# Side-chain changes in a minibinder against a DUF4932 protein

The target was the DUF4932 domain-containing protein from Prevotella sp. P2-180.

Target sequence: MIVGLNNGAGSFSIERTIPGKRPEMIAVMLYGEKEDGTPWYFRDSEIDKILVHEFCHSFISPDKKYKKIATRLLNENRKKLNSMGYGIWENVIDETLVRASVIRYLIDHDYSDDTIRQEISNQHKYYGFTWLPTDIEWYKGDIMAIFDQMQEKE

Starting minibinder: SIDYKGMSKLEILLVVPKLFAEAFFEYVEEAIENGEKMTDEKLAKAMSAFLPSMIPYAYEVLKQQ

Predicted structure:
Amino acid sequence: MIVGLNNGAGSFSIERTIPGKRPEMIAVMLYGEKEDGTPWYFRDSEIDKILVHEFCHSFISPDKKYKKIATRLLNENRKKLNSMGYGIWENVIDETLVRASVIRYLIDHDYSDDTIRQEISNQHKYYGFTWLPTDIEWYKGDIMAIFDQMQEKE
Amino acid sequence: SIDYKGMSKLEILLVVPKLFAEAFFEYVEEAIENGEKMTDEKLAKAMSAFLPSMIPYAYEVLKQQ
Repeated sequence: MIVGLNNGAGSFSIERTIPGKRPEMIAVMLYGEKEDGTPWYFRDSEIDKILVHEFCHSFISPDKKYKKIATRLLNENRKKLNSMGYGIWENVIDETLVRASVIRYLIDHDYSDDTIRQEISNQHKYYGFTWLPTDIEWYKGDIMAIFDQMQEKE
Repeated sequence: SIDYKGMSKLEILLVVPKLFAEAFFEYVEEAIENGEKMTDEKLAKAMSAFLPSMIPYAYEVLKQQ
């Protein structure tokens, strides 16, 4: 999965940064590699998805080239989107990409098909992101191209 | 180094991912300073490695509350 940057200056153009380490955080991150796919004791799949969802927000930013299609989606779904606090086209871009990334995370980390299908269904039925694909196989490809694909069909 | 005492469950779920994202960016910055070329593939692999550490860490923080 490849995501864009969402920290105001782009994380990969970082001549401004003084070398700093947070050894405790780095050590935790390296330690956890072996925990991939292993159930943590009292794991709750909803907690896992929230953590991944929020993590992805740090790397995703709205590209203005999608403003037109995102504004149309916002207008067509305004009541539902506004009820969740999504009132601008940027929210549509960010949330769509983040939610697709969560589904891809479940696939890449060997969650069951039932869990993955349930999450796809939640995005459609509970959250109202009806433009997200329903086919698991789609999420194995380039999910970051979703808006390019939608614009081609127009 | 974060004092989680008094934080709600939701606050922890919002803060921990930000801490890990910042640590990831610092890792990338350090790698670039050391002369590594950070391709999109390398970045995606690094990001995938950070997620498996973040989740157990968050659960440990939640357990300590």

All structures and effects on binding described here were computed rather than measured.

## Lys9 to Leu and Ala21 to Trp

In the binder's first helix, Lys9 rested against target Ile47, and Ala21 against target Phe55 and Phe59. Changing both was predicted to be very harmful. The mutant had no reliable placement on the target. A bulky indole probably could not fit where a methyl group had met the aromatic rings, although Leu9 may have contributed.

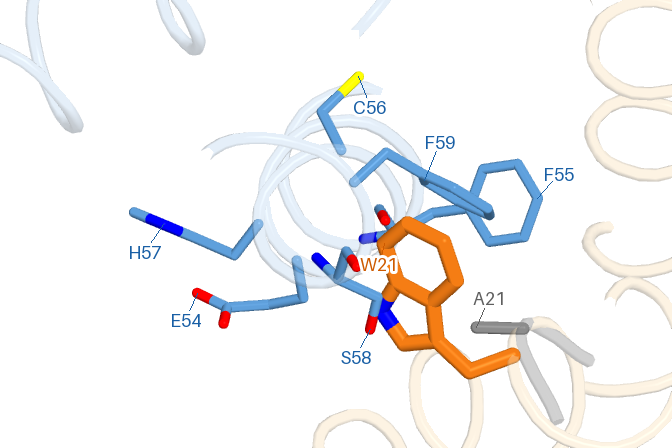
Ala21 to Trp on the parent pose near target Phe55 and Phe59, with the old side chain gray, the new one orange and target residues blue. Only one of the repeated predictions is pictured each time, with dashes for its possible hydrogen bonds; a bond that most other predictions lack is treated as absent in the text.

## Leu13 to Ile and Glu30 to Trp

Binder Leu13 touched target Ile50 and Leu51, while Glu30 had no consistent partner. The modelled interface deteriorated. Ile13 kept both neighbours and Trp30 found none, but the binder shifted: its Lys9 left target Ile47, and its Tyr59 lost target Arg43 and a hydrogen bond to the Asp44 backbone. Isoleucine's branching near the backbone may have altered the fit.

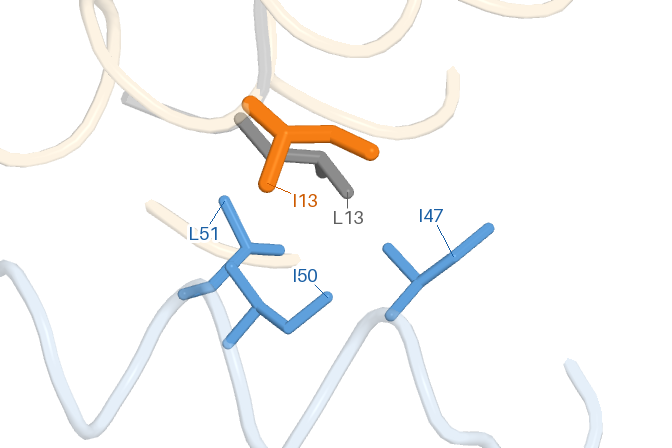
Leu13 to Ile beside target Ile47, Ile50 and Leu51, with the parent overlaid on the new pose.

## Glu30 to Ser and Ala58 to Thr

Binder Glu30 made no lasting contact, and Ala58, in the second helix, lay against target Leu51. The changes were predicted to be harmless, though no better than the parent sequence, which was retained. Ser30 remained free and Thr58 still met Leu51, suggesting room for a slightly larger side chain. As the pose shifted, binder Phe25 gained target Ile14 and binder Tyr59 lost target Phe42.

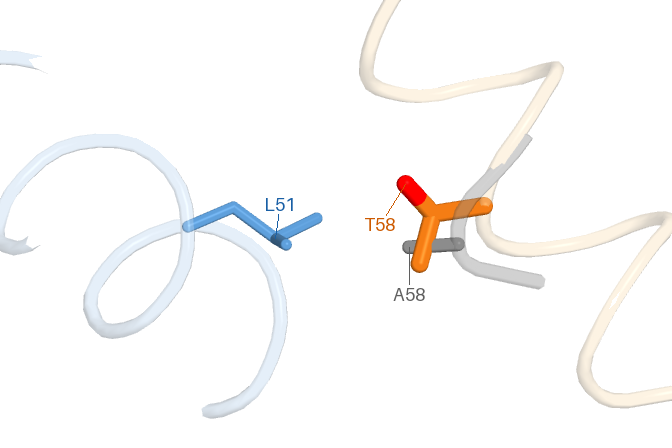
Ala58 to Thr beside target Leu51.

## Pro17 to Ala and Glu29 to Lys

Binder Pro17 nestled among target Leu51, Glu54 and Phe55, whereas Glu29 only grazed target Arg16. The modelled interface deteriorated sharply. The binder adopted a different pose, with Ala17 against target Val52 and Phe55, and Lys29 against target Tyr41. The proline ring may have supplied both a snug fit and a local helix shape that alanine could not reproduce.

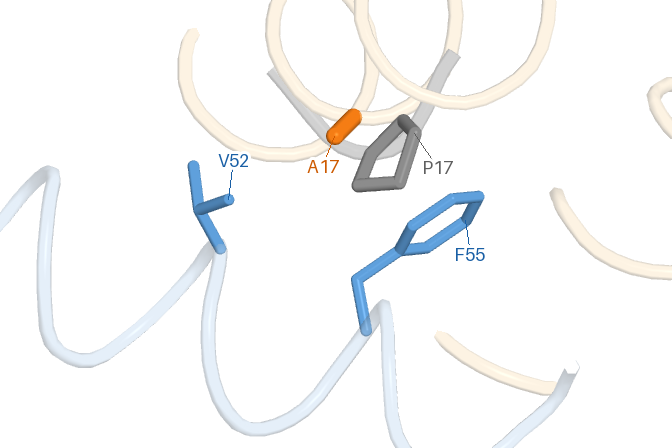
Pro17 to Ala near target Val52 and Phe55, with the parent overlaid on the new pose.

## Met47 to Leu and Pro52 to Lys

In the second helix, binder Met47 contacted target Phe55 and Phe59, and Pro52 lightly brushed target Glu35 and Asp36. This pair was predicted to be harmful. The mutant bound in another arrangement, where Leu47 only skimmed target Ile26 and Leu51, and Lys52 had no stable partner. Leucine perhaps lacked the reach for the aromatic patch, or removing proline reshaped the helix.

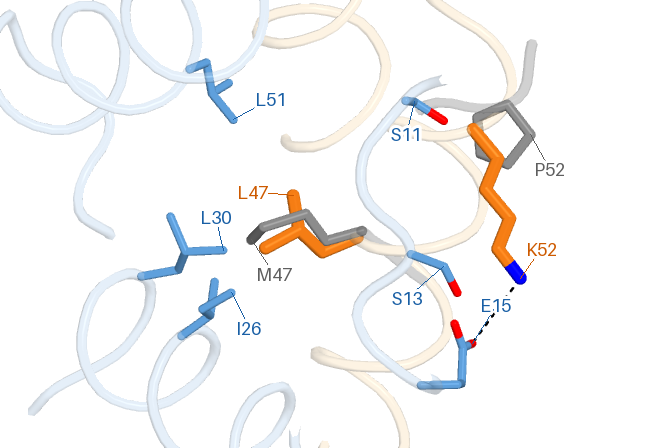
Met47 to Leu and Pro52 to Lys near target Ile26, Leu30 and Leu51, with the parent overlaid on the new pose.

## Glu33 to Ile and Ala49 to Glu

Neither binder Glu33 nor Ala49 touched the target consistently. Replacing them was predicted to be strongly harmful, and no dependable pose emerged. The contacts did not explain this result.

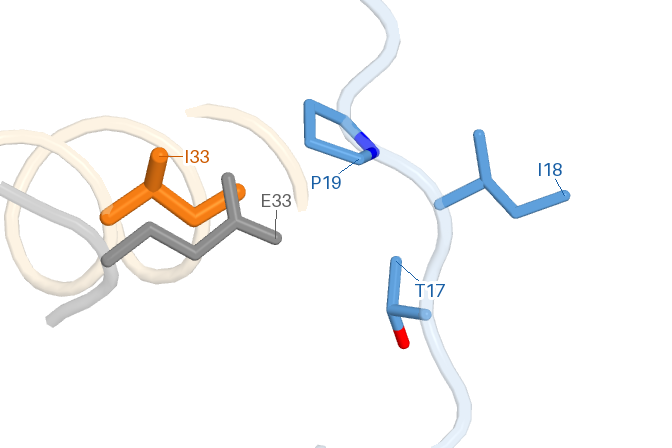
Glu33 to Ile on the parent pose near target Thr17, Ile18 and Pro19.

## Phe20 to Tyr and Val28 to Gly

Binder Phe20 made glancing contact with target Phe55, and Val28 had no regular partner. The modelled interface deteriorated severely, leaving the binder's position uncertain. Glycine may have destabilised the first helix, or the tyrosine hydroxyl may have been poorly accommodated in nonpolar surroundings.

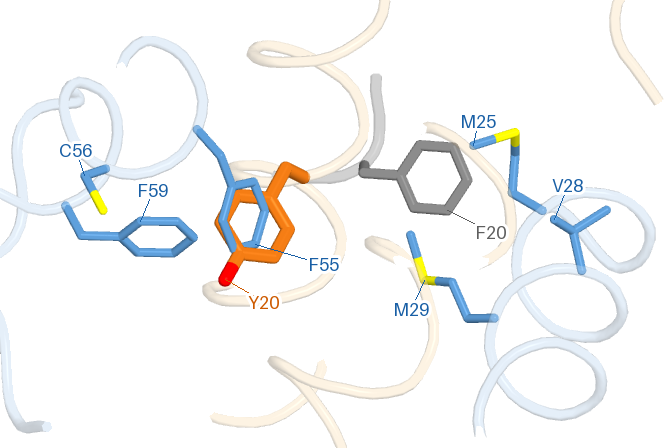
Phe20 to Tyr on the parent pose near target Met25, Met29, Phe55 and Phe59.

## Pro17 to Ala and Tyr59 to Lys

Binder Pro17 met target Leu51, Glu54 and Phe55. Binder Tyr59 lay against target Trp40, Phe42, Arg43 and Ile47, and hydrogen-bonded to Asp48 and the Asp44 backbone. The combination was predicted to be very harmful. In a shifted pose, Ala17 lost Leu51, while Lys59 kept Ile47 and formed a salt bridge with Asp48. That charge pair probably could not replace the broad aromatic contact, although Ala17 had already featured in a large setback.

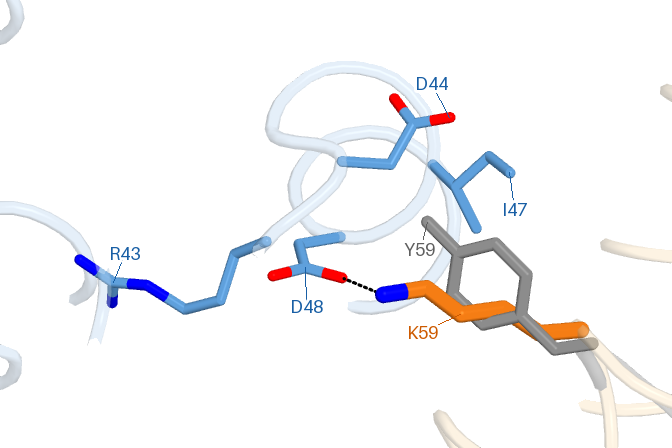
Tyr59 to Lys near target Arg43, Asp44, Ile47 and Asp48, with the parent overlaid on the new pose.

## Ala21 to Trp and Ala23 to Asp

Binder Ala21 faced target Phe55 and Phe59, while Ala23 had no settled contact. The modelled interface deteriorated drastically, and no trustworthy pose was found. Trp21 had now given this result alongside different companion changes, strengthening the inference that the site was too tight for it.

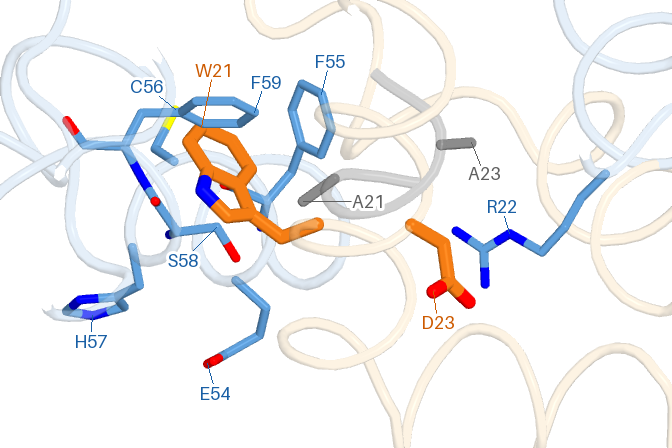
Ala21 to Trp and Ala23 to Asp on the parent pose near target Arg22, Phe55 and Phe59.

## Ser53 to Ala and Pro56 to Lys

Binder Ser53 and Pro56, both in the second helix, lacked persistent target contacts. Their replacement was predicted to be helpful, and this mutant became the parent sequence. The pose shifted, with Ala53 reaching target Met29 and Lys56 lying against target Trp40. Both new residues favour helices more than the old ones, and lysine's long aliphatic stem suits an indole face. Either effect could have contributed, as the changes were not tested separately.

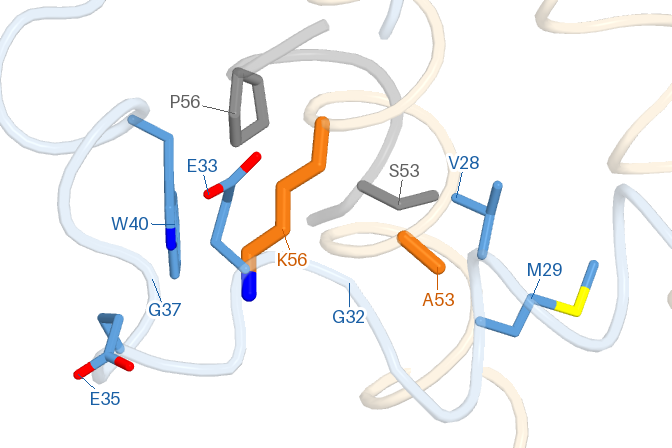
Ser53 to Ala and Pro56 to Lys near target Met29, Glu33, Glu35 and Trp40.

## Phe24 to Tyr and Glu26 to Arg

Binder Phe24 rested on target Phe59, and Glu26 only just reached target Arg22. The modelled interface improved, so both changes were carried into a new parent sequence. Tyr24 preserved the aromatic contact, and Arg26 had no steady partner. With a shift in pose, binder Asp40 formed a salt bridge with target Arg22. Removing the glutamate may have freed Arg22 for this pairing, though the hydroxyl on Tyr24 could also have mattered.

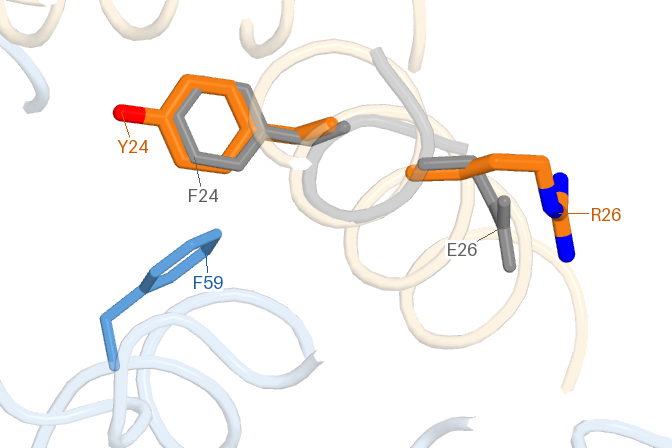
Phe24 to Tyr and Glu26 to Arg with target Phe59, the previous parent overlaid on the new pose.

## Phe25 to Leu and Glu29 to Lys

In the parent sequence, binder Phe25 touched target Phe59, and Glu29 now touched target Phe12. These changes were predicted to be harmful. Leu25 met target Ser13 and Phe59, but Lys29 merely brushed target Thr17. The shifted binder gained contacts from Met47 to target Phe55 and from Ser48 to target Glu33, yet lost its Asp40 salt bridge to target Arg22. A smaller side chain at 25 and a reversed charge at 29 were both plausible causes.

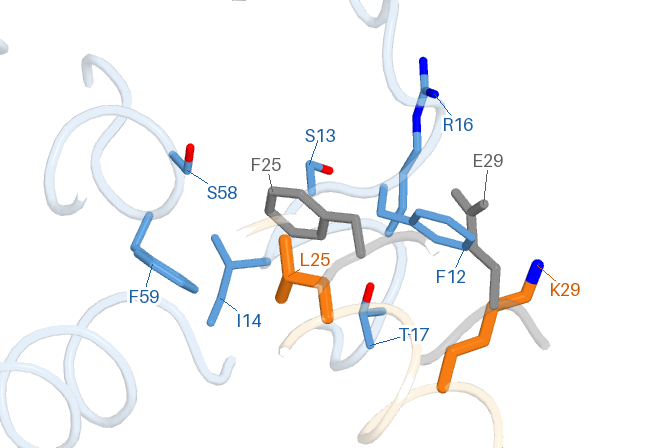
Phe25 to Leu and Glu29 to Lys near target Phe12, Ser13, Thr17 and Phe59.

## Lys18 to Met and Glu22 to Gln

Binder Lys18 formed a salt bridge with target Glu54, while Glu22 had no fixed partner. The modelled interface deteriorated when both were neutralised. Met18 only grazed target Leu5, and Gln22 stayed unengaged. Binder Asp40 switched from target Arg22 to Lys21, and binder Tyr24 and Met47 gained target Met25 and Phe55, respectively. These gains apparently did not offset the lost charge pairing at Glu54.

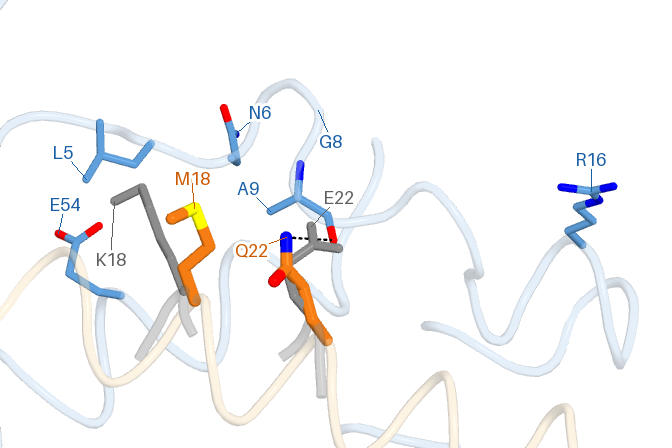
Lys18 to Met and Glu22 to Gln near target Leu5, Arg16 and Glu54.

## Ala44 to Met and Leu62 to Met

Binder Ala44 fitted against target Met25 and Val28, and Leu62 against target Ile47. The mutant was predicted to bind less well. Met62 retained Ile47, but Met44 had no lasting contact. The binder moved, bringing its Met47 onto target Phe55 while losing the salt bridges to target Glu54 and Arg22. Methionine was probably too long for the space that Ala44 had occupied.

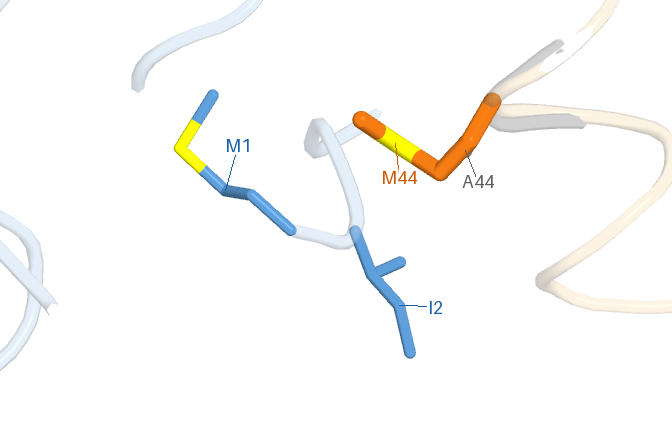
Ala44 to Met near target Met1 and Ile2, with the parent overlaid on the new pose.

## Met47 to Tyr and Ile55 to Leu

Binder Met47 lay against target Met29 and Phe59, and Ile55 against target Trp40, Leu51 and Tyr105. The changes were predicted to be harmless but brought no advantage, so the parent sequence stayed. Tyr47 contacted target Phe55 and Phe59, and Leu55 kept the same neighbours. The shifted pose lost the Arg22 salt bridge, along with contacts from binder Leu43 to target Met25 and binder Ala44 to target Val28. New aromatic packing may have balanced these losses.

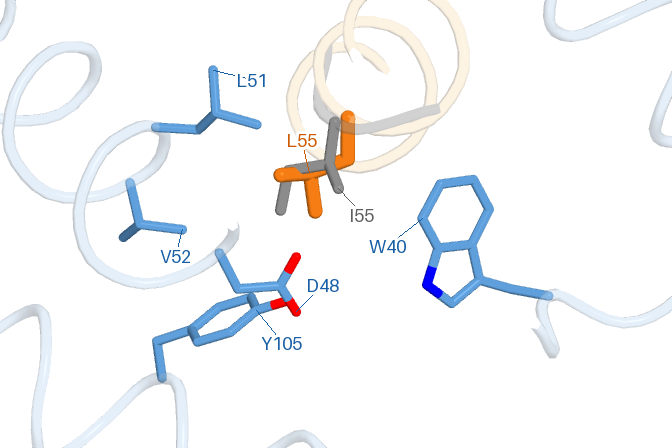
Ile55 to Leu near target Trp40, Leu51 and Tyr105, with the parent overlaid on the new pose.

## Ala21 to Glu and Phe50 to Ile

Binder Ala21 sat against target Phe55 and Phe59, and Phe50 made marginal contact with Phe55. The modelled interface deteriorated greatly, and the mutant could not be placed with confidence. Burying a larger, charged side chain against the phenylalanines was a likely cause, though losing Phe50 might also have disturbed the binder's own packing.

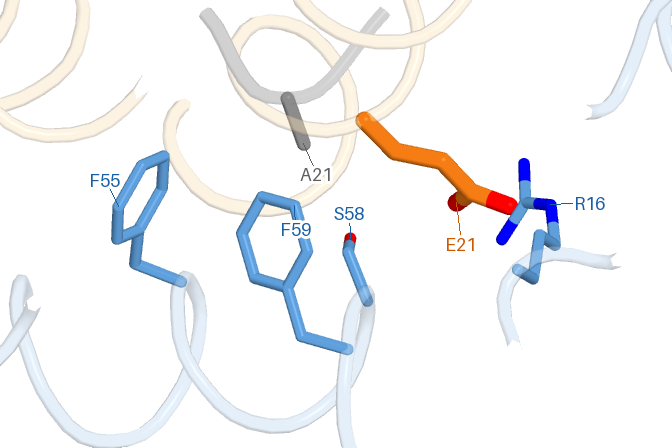
Ala21 to Glu on the parent pose near target Phe55, Ser58 and Phe59.

## Ala21 to Ser and Phe25 to Leu

Binder Ala21 touched target Phe55 and Phe59, the latter shared with binder Phe25. This pair was predicted to be harmful. Ser21 kept both rings and hydrogen-bonded to target Ser58, while Leu25 met target Phe12 and Phe59. In the shifted pose, binder Met47 traded target Met29 for Phe55, binder Leu43 left target Met25, and the Glu54 salt bridge broke. Serine seemed small enough to fit, but its polarity or the recurring Leu25 may have been costly.

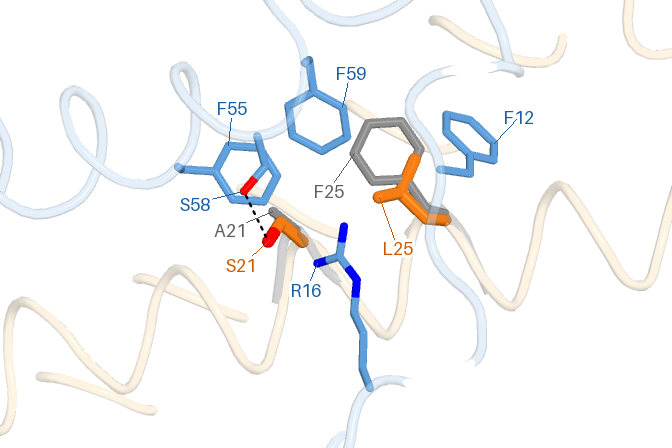
Ala21 to Ser and Phe25 to Leu near target Phe12, Phe55, Ser58 and Phe59, with the parent overlaid on the new pose.

## The final design

The best design combined Phe24 to Tyr, Glu26 to Arg, Ser53 to Ala and Pro56 to Lys. Its interface was modelled with confidence and was predicted to be far better than that of the starting design.

Final sequence: SIDYKGMSKLEILLVVPKLFAEAYFRYVEEAIENGEKMTDEKLAKAMSAFLPAMIKYAYEVLKQQ

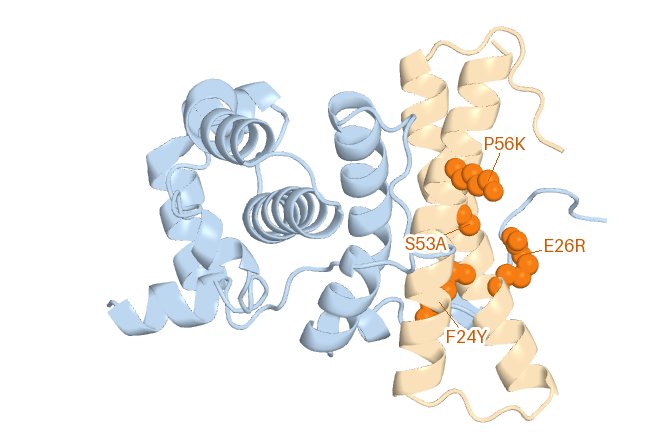
The final complex, with the target pale blue, the binder pale orange and the changed side chains as orange spheres.

## What the predictions favoured

The predictions favoured close nonpolar packing over target Ile47, Ile50, Leu51, Phe55 and Phe59. On the binder's first helix, this meant Leu13, Pro17, a small Ala21, and aromatic residues at 24 and 25. The second helix contributed methionine or tyrosine at 47, Leu51, Met54, isoleucine or leucine at 55, alanine or threonine at 58, and Leu62. A small binder Ala44 suited target Met25 and Val28, while binder Pro52, Ile55 and Lys56 covered target Trp40.

Polar contacts complemented this packing. Binder Lys18 paired with target Glu54, binder Asp40 with target Arg22, and binder Tyr59 hydrogen-bonded to target Asp48 and the Asp44 backbone.

Because changes came in pairs, individual preferences remained inferences. The predictions argued against bulk or charge at binder position 21, a long side chain at 44, leucine at 25, lysine at 29, glycine at 28, and giving up Pro17, Lys18 or Tyr59. Helix-favouring residues at 53 and 56 were preferred, but removing prolines elsewhere was not.